# A helical minibinder against ribosomal protein bS16

The starting design is a 94-residue minibinder that rests mainly through helices 1 and 3 against bS16, a protein of the bacterial small ribosomal subunit.

Target sequence: MLKLRLTRLGRKKQPVYRIVAMEALGKRDGKAVAYLGTFNPLFAENQVKVNEEEVLKFLSNGAQPTQTVKSLLVKTGTWAKFEESKRK

Starting design: SEEEKKALKNIFKFIGELIQEIAKKVEKGKDSKNYEKFKVMVDVLLSVFEKVKASEDDDKVDILFEMADAIVDAFENGGDEGFDKFKALLKKVQ

Predicted starting complex, target first:
Amino acid sequence: MLKLRLTRLGRKKQPVYRIVAMEALGKRDGKAVAYLGTFNPLFAENQVKVNEEEVLKFLSNGAQPTQTVKSLLVKTGTWAKFEESKRK
Amino acid sequence: SEEEKKALKNIFKFIGELIQEIAKKVEKGKDSKNYEKFKVMVDVLLSVFEKVKASEDDDKVDILFEMADAIVDAFENGGDEGFDKFKALLKKVQ
């Protein structure tokens, strides 16, 4: 099962993150299957960038986001689009 | 630097909002079997969050995300795995 989760890109005092799709094996050595976006709180605006087409593709195939990633997708409007796509 | 302080302020704002969302989710399930355990986990996470925020301890930010995700995983999936993960993460932050 794939999960959508955050991974740290930034160094100390630079909390920059990447949104990734990753296997949920419970082990720490999983490699990212896809890079889906970034969360960069250093920006004044547009702190979250999302590859929306790819995210929607993974979600439609059953990938499960962590609560942290879901929160980001709600903020970008991507979660709303996913919910709408299920009604079609 | 001023940029670093702003980034930490922004990330702590996001984490605070995330914890509020989790707290609301747990309260909606207040009649559930493990409600008191989840309420304790949220209270512990909030306490740790406030300490990390006050000290501006960037090294612990990732642990806060992992603890928050572990609560929701335990809450939604009903498994001891989420509880065990939360406990392990708490040890790392103490």
């Amino acid at each position: 099962m794939l999960k959508l989760r955050l991974t740290r890109l930034g160094r100390k005092k630079q909390p920059v993150y990447r949104i990734v799709a990753m296997e949920a094996l419970g082990k720490r050595d999983g490699k990212a299957v896809a890079y889906l976006g970034t969360f960069n709180p250093l920006f004044a605006e547009n702190q979250v960038k999302v590859n929306e087409e790819e995210v929607l593709k993974f979600l439609s195939n059953g990938a499960q986001p962590t609560q942290t990633v879901k929160s980001l997708l709600v903020k970008t409007g991507t979660w709303a689009k996913f919910e709408e796509s299920k009604r079609k | 630097s001023e940029e670093e302080k702003k980034a930490l302020k922004n990330i702590f704002k996001f984490i605070g909002e995330l914890i509020q969302e989790i707290a609301k989710k747990v309260e909606k399930g207040k009649d559930s079997k493990n409600y008191e355990k989840f309420k304790v986990m949220v209270d512990v996470l909030l306490s740790v969050f406030e300490k990390v925020k006050a000290s501006e301890d960037d090294d612990k930010v990732d642990i806060l995300f992992e603890m928050a995700d572990a609560i929701v995983d335990a809450f939604e999936n009903g498994g001891d795995e989420g509880f065990d993960k939360f406990k392990a993460l708490l040890k790392k932050v103490q």

On binder helix 1, Ile11 and Phe14 meet a largely nonpolar target patch including Pro15, Phe39 and Leu72. On helix 3, Phe65 lies against target Tyr17 and Thr68, while Asp62 pairs with target Arg8. All structures and outcomes here are computed, not measured. Each step mutates the best design so far and is compared with it.

## Step 1

Q: What do p.Ile11Met, p.Phe14Trp, p.Glu17Gln and p.Phe65Asn do to the binder?

A: Together they are predicted to be severely damaging. Met11 trades target Phe39 for Tyr17, Trp14 loses target Ser71 and Lys75, and Asn65 leaves target Tyr17. Neutral Gln17 cannot keep the salt bridge to target Lys75. No single loss can be blamed.

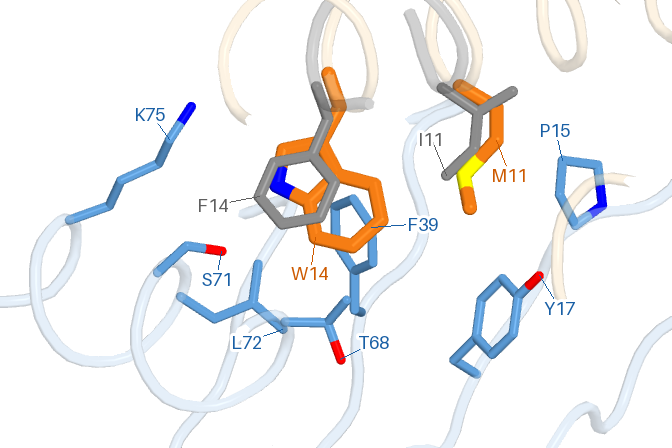
Binder p.Phe14Trp and p.Ile11Met near target Pro15, Phe39 and Leu72, with old side chains gray, new ones orange and target residues blue. In every panel, a dashed line is a polar contact in that particular model; only those that persist from model to model count as bonds in the text.

## Step 2

Q: How do p.Glu17Asp and p.Leu18Phe fare?

A: The pair is predicted to be damaging. Asp17 keeps its charge but loses target Lys75, probably through shorter reach. Phe18 adds contact with target Ser71, whose hydrogen bond to binder Glu21 disappears.

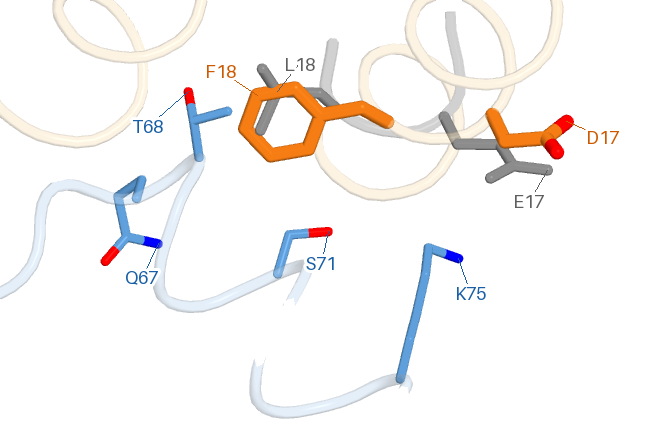
Binder p.Leu18Phe and p.Glu17Asp beside target Gln67, Thr68, Ser71 and Lys75.

## Step 3

Q: What if p.Glu17Asp comes with p.Phe14Leu?

A: This is predicted to be severely damaging. The salt bridge goes again, and Leu14 keeps target Phe39 but loses Thr68, Ser71, Leu72 and Lys75. Hydrophobicity alone seems not to replace the ring's breadth.

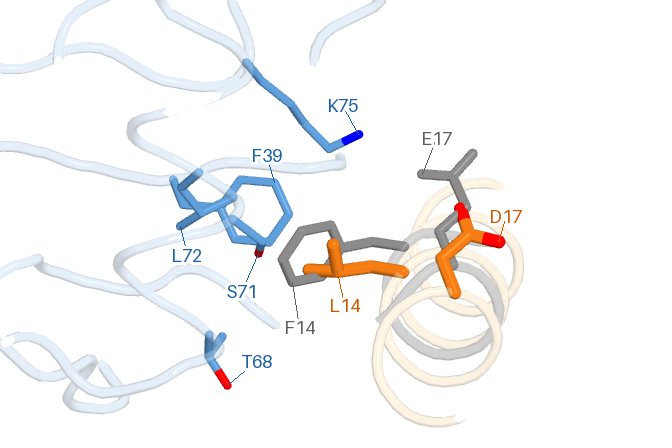
Binder p.Phe14Leu and p.Glu17Asp with target Phe39, Leu72 and Lys75.

## Step 4

Q: What follows from p.Ala7Trp, p.Asp62Val, p.Phe65His and p.Asp69Tyr?

A: The set is predicted to be severely damaging, leaving no reliable placement. Small Ala7 had nestled against target Pro15 and Leu42, where tryptophan may not fit. The acids' bonds to target Arg8, Tyr17 and Thr68 are also at stake.

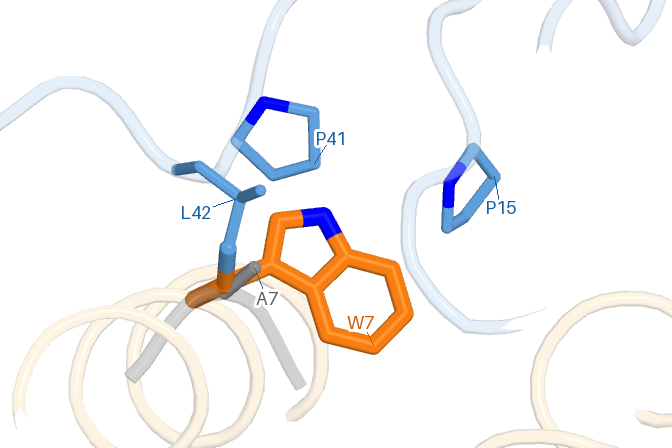
Binder p.Ala7Trp near target Pro15, Pro41 and Leu42.

## Step 5

Q: What about p.Glu4Lys with p.Asp69Leu?

A: These mutations are predicted to be damaging. Lys4 loses contact with target Lys13, perhaps through repulsion. Leu69 touches target Tyr17 and Thr68 but cannot make aspartate's hydrogen bonds to Thr68, and the binder shifts.

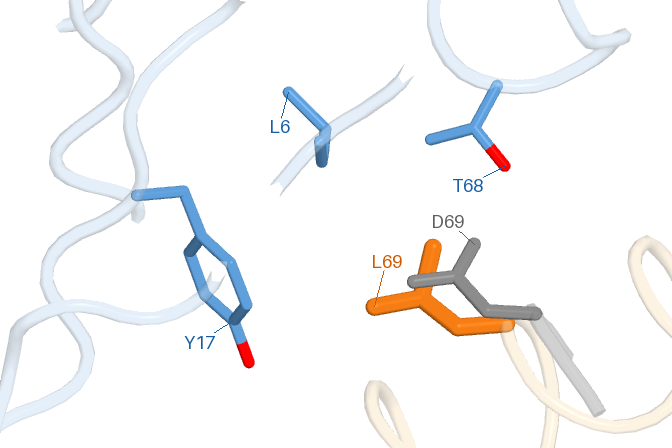
Binder p.Asp69Leu near target Leu6, Tyr17 and Thr68, with the old binder laid onto the new pose.

## Step 6

Q: What happens with p.Glu21Asp and p.Val61Glu?

A: They are predicted to be tolerated, with little change, and are not kept. Shorter Asp21 loses the hydrogen bond to target Ser71. Glu61 gains a salt bridge to target Arg8 as binder Asp58 loses its own, so one acid may simply replace another.

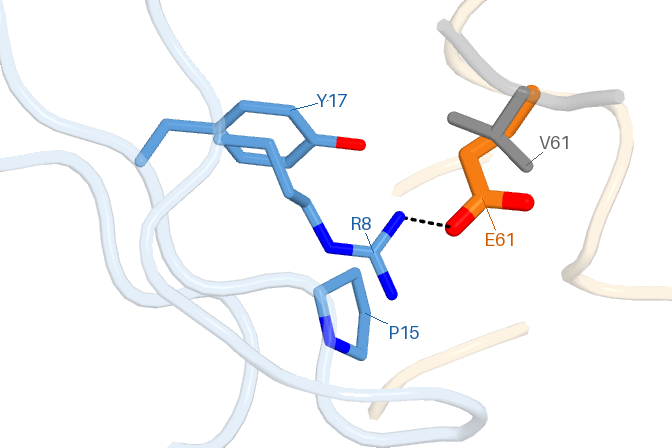
Binder p.Val61Glu beside target Arg8, Pro15 and Tyr17.

## Step 7

Q: How does the binder take p.Glu4Met, p.Ile11Asn, p.Asp59Asn and p.Phe65Gly?

A: The combination is predicted to be severely damaging, and its pose is uncertain. Plausibly, polar Asn11 suits target Pro15 and Phe39 poorly, Gly65 leaves a gap by target Tyr17, and Asn59 lacks the charge for target Lys12.

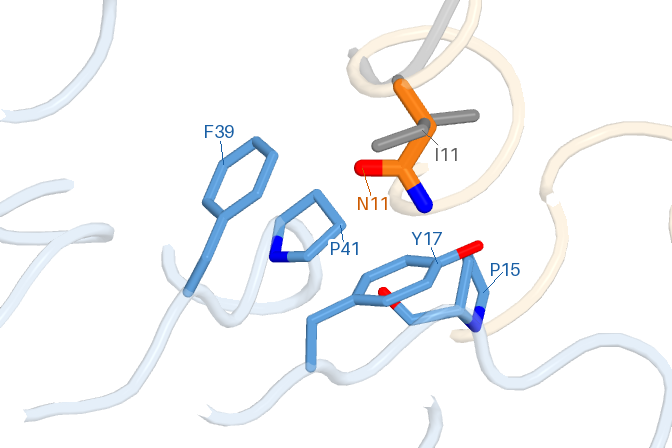
Binder p.Ile11Asn, laid onto the earlier pose, near target Pro15, Phe39 and Pro41.

## Step 8

Q: And p.Glu21Arg, p.Asp59Ser, p.Phe65Asn and p.Asp69Phe?

A: This set is predicted to be severely damaging. With no trustworthy complex, we can only note what is removed: acids that bonded to target Ser71, Lys12 and Thr68, and the ring against target Tyr17.

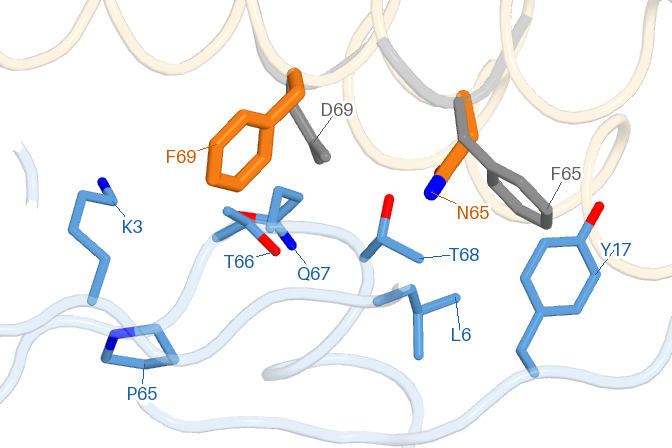
Binder p.Asp69Phe and p.Phe65Asn, laid onto the earlier pose, near target Tyr17, Thr66 and Thr68.

## Step 9

Q: What do p.Leu18Tyr and p.Glu21Lys bring?

A: Their joint effect is predicted to be damaging. Tyr18 adds a hydrogen bond to the backbone of target Thr68, but Lys21 lets go of target Ser71. A positive charge may be unwelcome near the target's lysines.

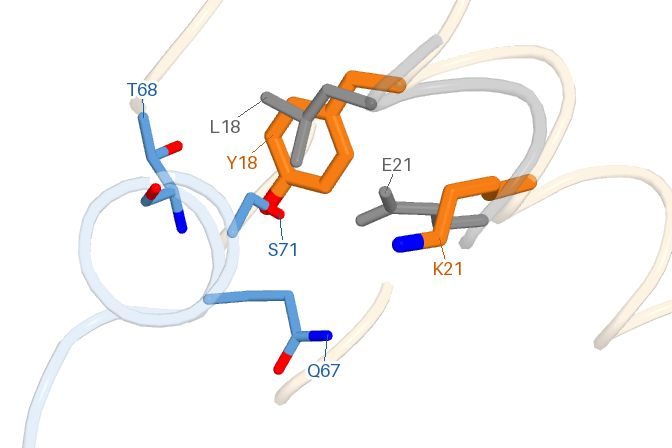
Binder p.Leu18Tyr and p.Glu21Lys beside target Gln67, Thr68 and Ser71.

## Step 10

Q: How do p.Phe65Tyr and p.Asp69Asn compare?

A: The pair is predicted to be damaging. Tyr65 adds a hydrogen bond to target Tyr17, while Asn69 bonds to the backbone of target Gln67 and Thr68 but loses the Thr68 side-chain bond. Binder Ile11 and Phe14 also shed contacts, suggesting that small changes here disturb helix 1.

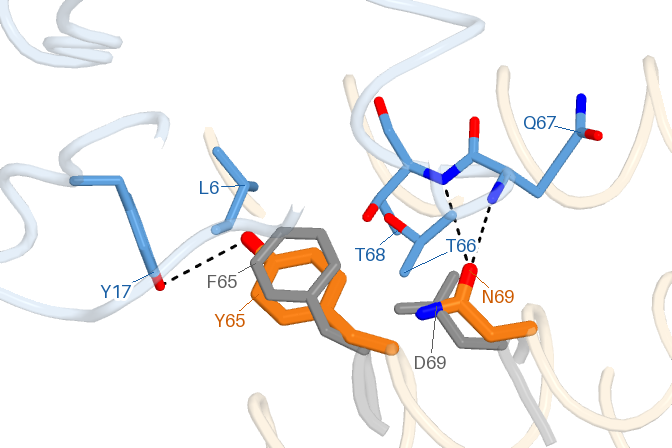
Binder p.Asp69Asn and p.Phe65Tyr with target Tyr17, Gln67 and Thr68.

## Step 11

Q: What comes of p.Asp58Val and p.Val61Pro?

A: They are predicted to be advantageous, and this becomes the best design so far. In its loop, Val58 gives up polar bonds for nonpolar contact with target Lys13 and Pro15, while binder Asp59 takes over the salt bridge to target Arg8. Pro61 makes no lasting contact but might help shape the start of helix 3.

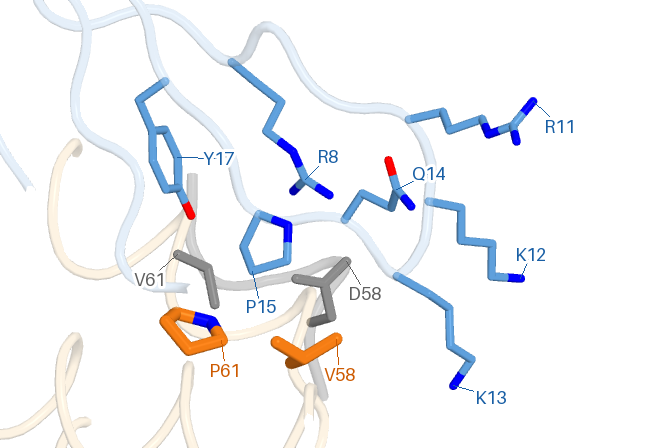
Binder p.Asp58Val and p.Val61Pro near target Arg8, Lys13 and Pro15.

## Step 12

Q: What about p.Phe14Tyr, p.Glu17Lys, p.Lys25Arg and p.Lys85Arg?

A: The group is predicted to be damaging. Tyr14 bonds to the backbone of target Thr68 but loses target Phe39 and Lys75, and Lys17 cannot pair with Lys75. Arg25's new hydrogen bond to target Gln67 apparently fails to compensate, and Arg85 stays clear of the target.

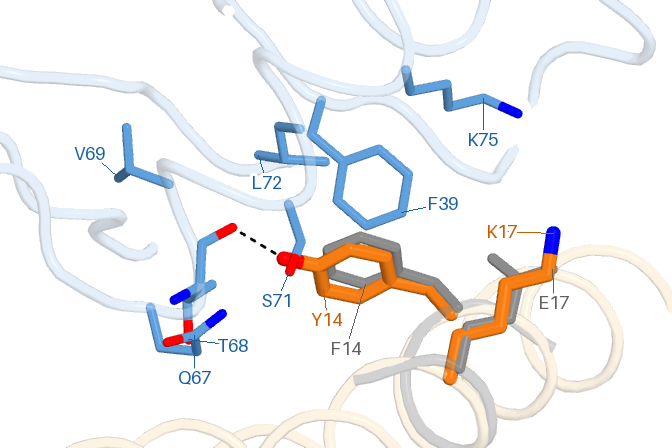
Binder p.Phe14Tyr and p.Glu17Lys with target Phe39, Thr68 and Lys75.

## Step 13

Q: What results from p.Phe14Pro and p.Phe65Leu?

A: These are predicted to be severely damaging, with no dependable pose. Both interface rings vanish, and proline probably distorts helix 1.

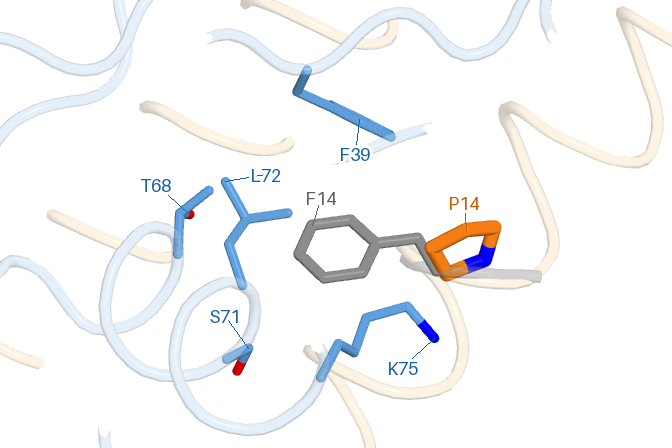
Binder p.Phe14Pro, laid onto the earlier pose, near target Phe39, Thr68 and Leu72.

## Step 14

Q: What if p.Phe65Leu comes with p.Glu3Tyr, p.Glu4Asp and p.Asp59Val?

A: This is predicted to be damaging. Leu65 keeps target Tyr17 but loses Leu6 and Thr68, and Val59 abandons target Arg8, Lys12 and Lys13. At the edge, Tyr3 gains target Leu42 and Asp4 only grazes target Gln14.

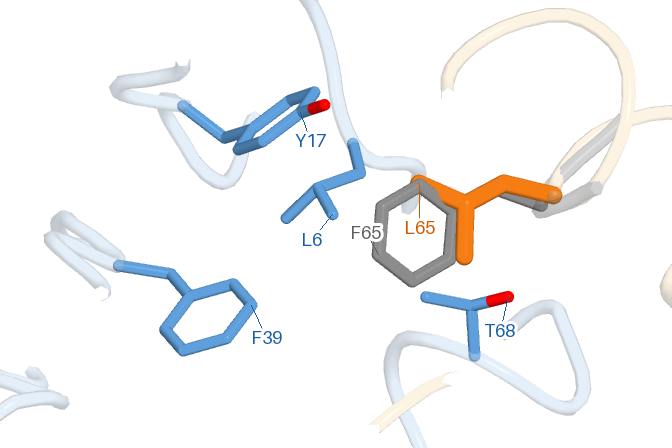
Binder p.Phe65Leu with target Leu6, Tyr17 and Thr68.

## Step 15

Q: How do p.Phe14His, p.Glu21Arg, p.Ile22Leu and p.Val58Ile fare?

A: Together they are predicted to be severely damaging. Polar His14 bonds to target Gln47 and leaves target Thr68, Ser71 and Leu72. Arg21 loses hydrogen bonds to target Gln67 and Ser71. Leu22 and Ile58 preserve their contacts, making them less likely causes.

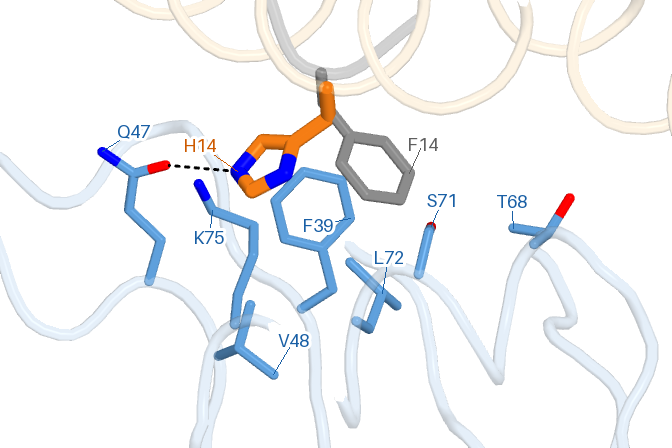
Binder p.Phe14His with target Phe39, Gln47 and Leu72.

## Step 16

Q: What do p.Ala7Ser, p.Lys33Pro, p.Val58Ala and p.Phe65Met do?

A: They are predicted to be tolerated, about level with the best design so far, and are not kept. Flexible Met65 loses target Thr68 but holds Leu6 and Tyr17. Ser7 picks up target Pro15 as Ala58 releases it, and Pro33 lies off the interface.

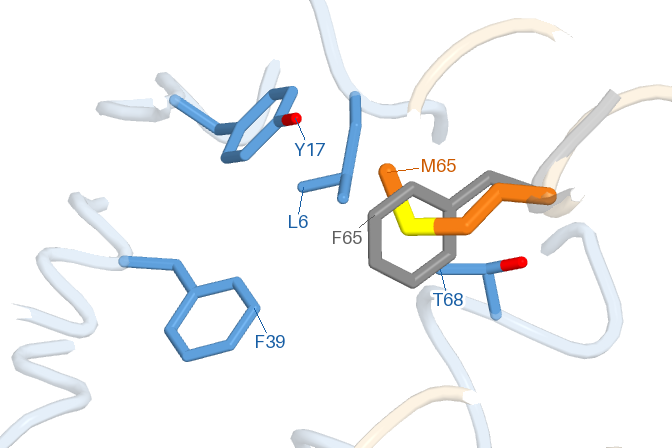
Binder p.Phe65Met with target Leu6, Tyr17 and Thr68.

## Step 17

Q: What follows from p.Glu3Tyr, p.Lys6Ile, p.Glu66Asp and p.Phe83Glu?

A: The set is predicted to be advantageous and is carried forward. Tyr3 and Ile6 only brush the target loop around Pro41 and Leu42, and Asp66 and Glu83 make no persistent contact. The contacts do not explain the gain.

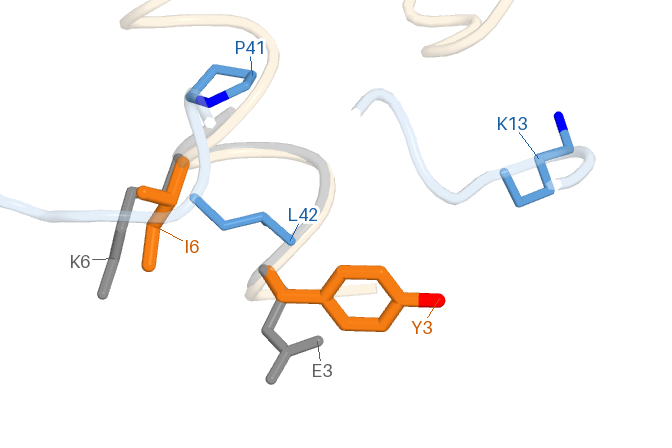
Binder p.Lys6Ile and p.Glu3Tyr near target Lys13, Pro41 and Leu42.

## Step 18

Q: What happens with p.Ala7Phe, p.Asp57Gln, p.Asp59Gln and p.Asp69Ser?

A: The change is predicted to be severely damaging, with no credible placement. It removes acids paired with target Lys13 and Arg8 and shortens the side chain bonded to target Thr68. Phe7 may also crowd target Pro41 and Leu42.

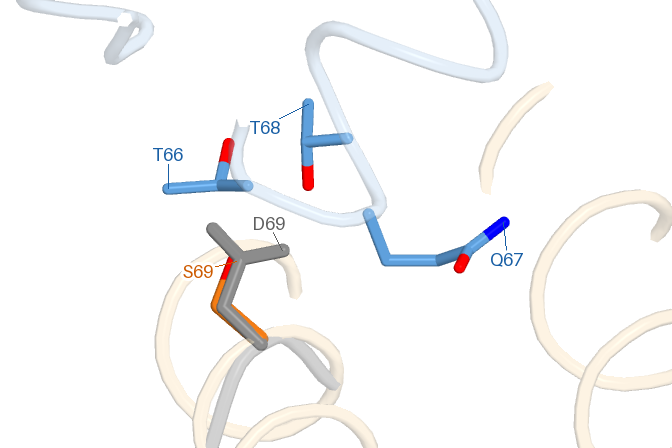
Binder p.Asp69Ser, laid onto the earlier pose, near target Thr66, Gln67 and Thr68.

## What this target wants

The best design overall combines steps 11 and 17. It is predicted to be far better than the start, with a confidently modelled interface.

Final design: SEYEKIALKNIFKFIGELIQEIAKKVEKGKDSKNYEKFKVMVDVLLSVFEKVKASEDVDKPDILFDMADAIVDAFENGGDEGEDKFKALLKKVQ

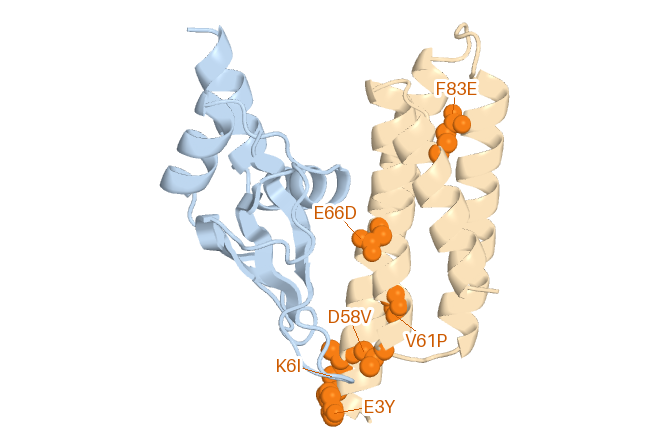
The final complex, with the target pale blue, the binder pale orange and side chains that differ from the start as orange spheres.

Since mutations always come in groups, preferences at single positions are inferences. The predictions favor a hydrophobic center: binder Phe14 spanning target Phe39 and Leu72, Ile11 against target Pro15 and Pro41, and Phe65, or possibly methionine, against target Leu6 and Tyr17. At the margins they favor a small residue at binder position 7 and a nonpolar one at 58.

Around that center, they favor binder acids: Asp59 and Asp62 for target Arg8, Asp57 for target Lys13, and the longer Glu17 for target Lys75. Binder Asp69 supplies hydrogen bonds to target Gln67 and Thr68, and Glu21 to target Ser71. The predictions argue against replacing binder Phe14 or Asp69, adding bulk at position 7, placing small or polar residues at 11 or 65, and putting positive charges at 17 or 21.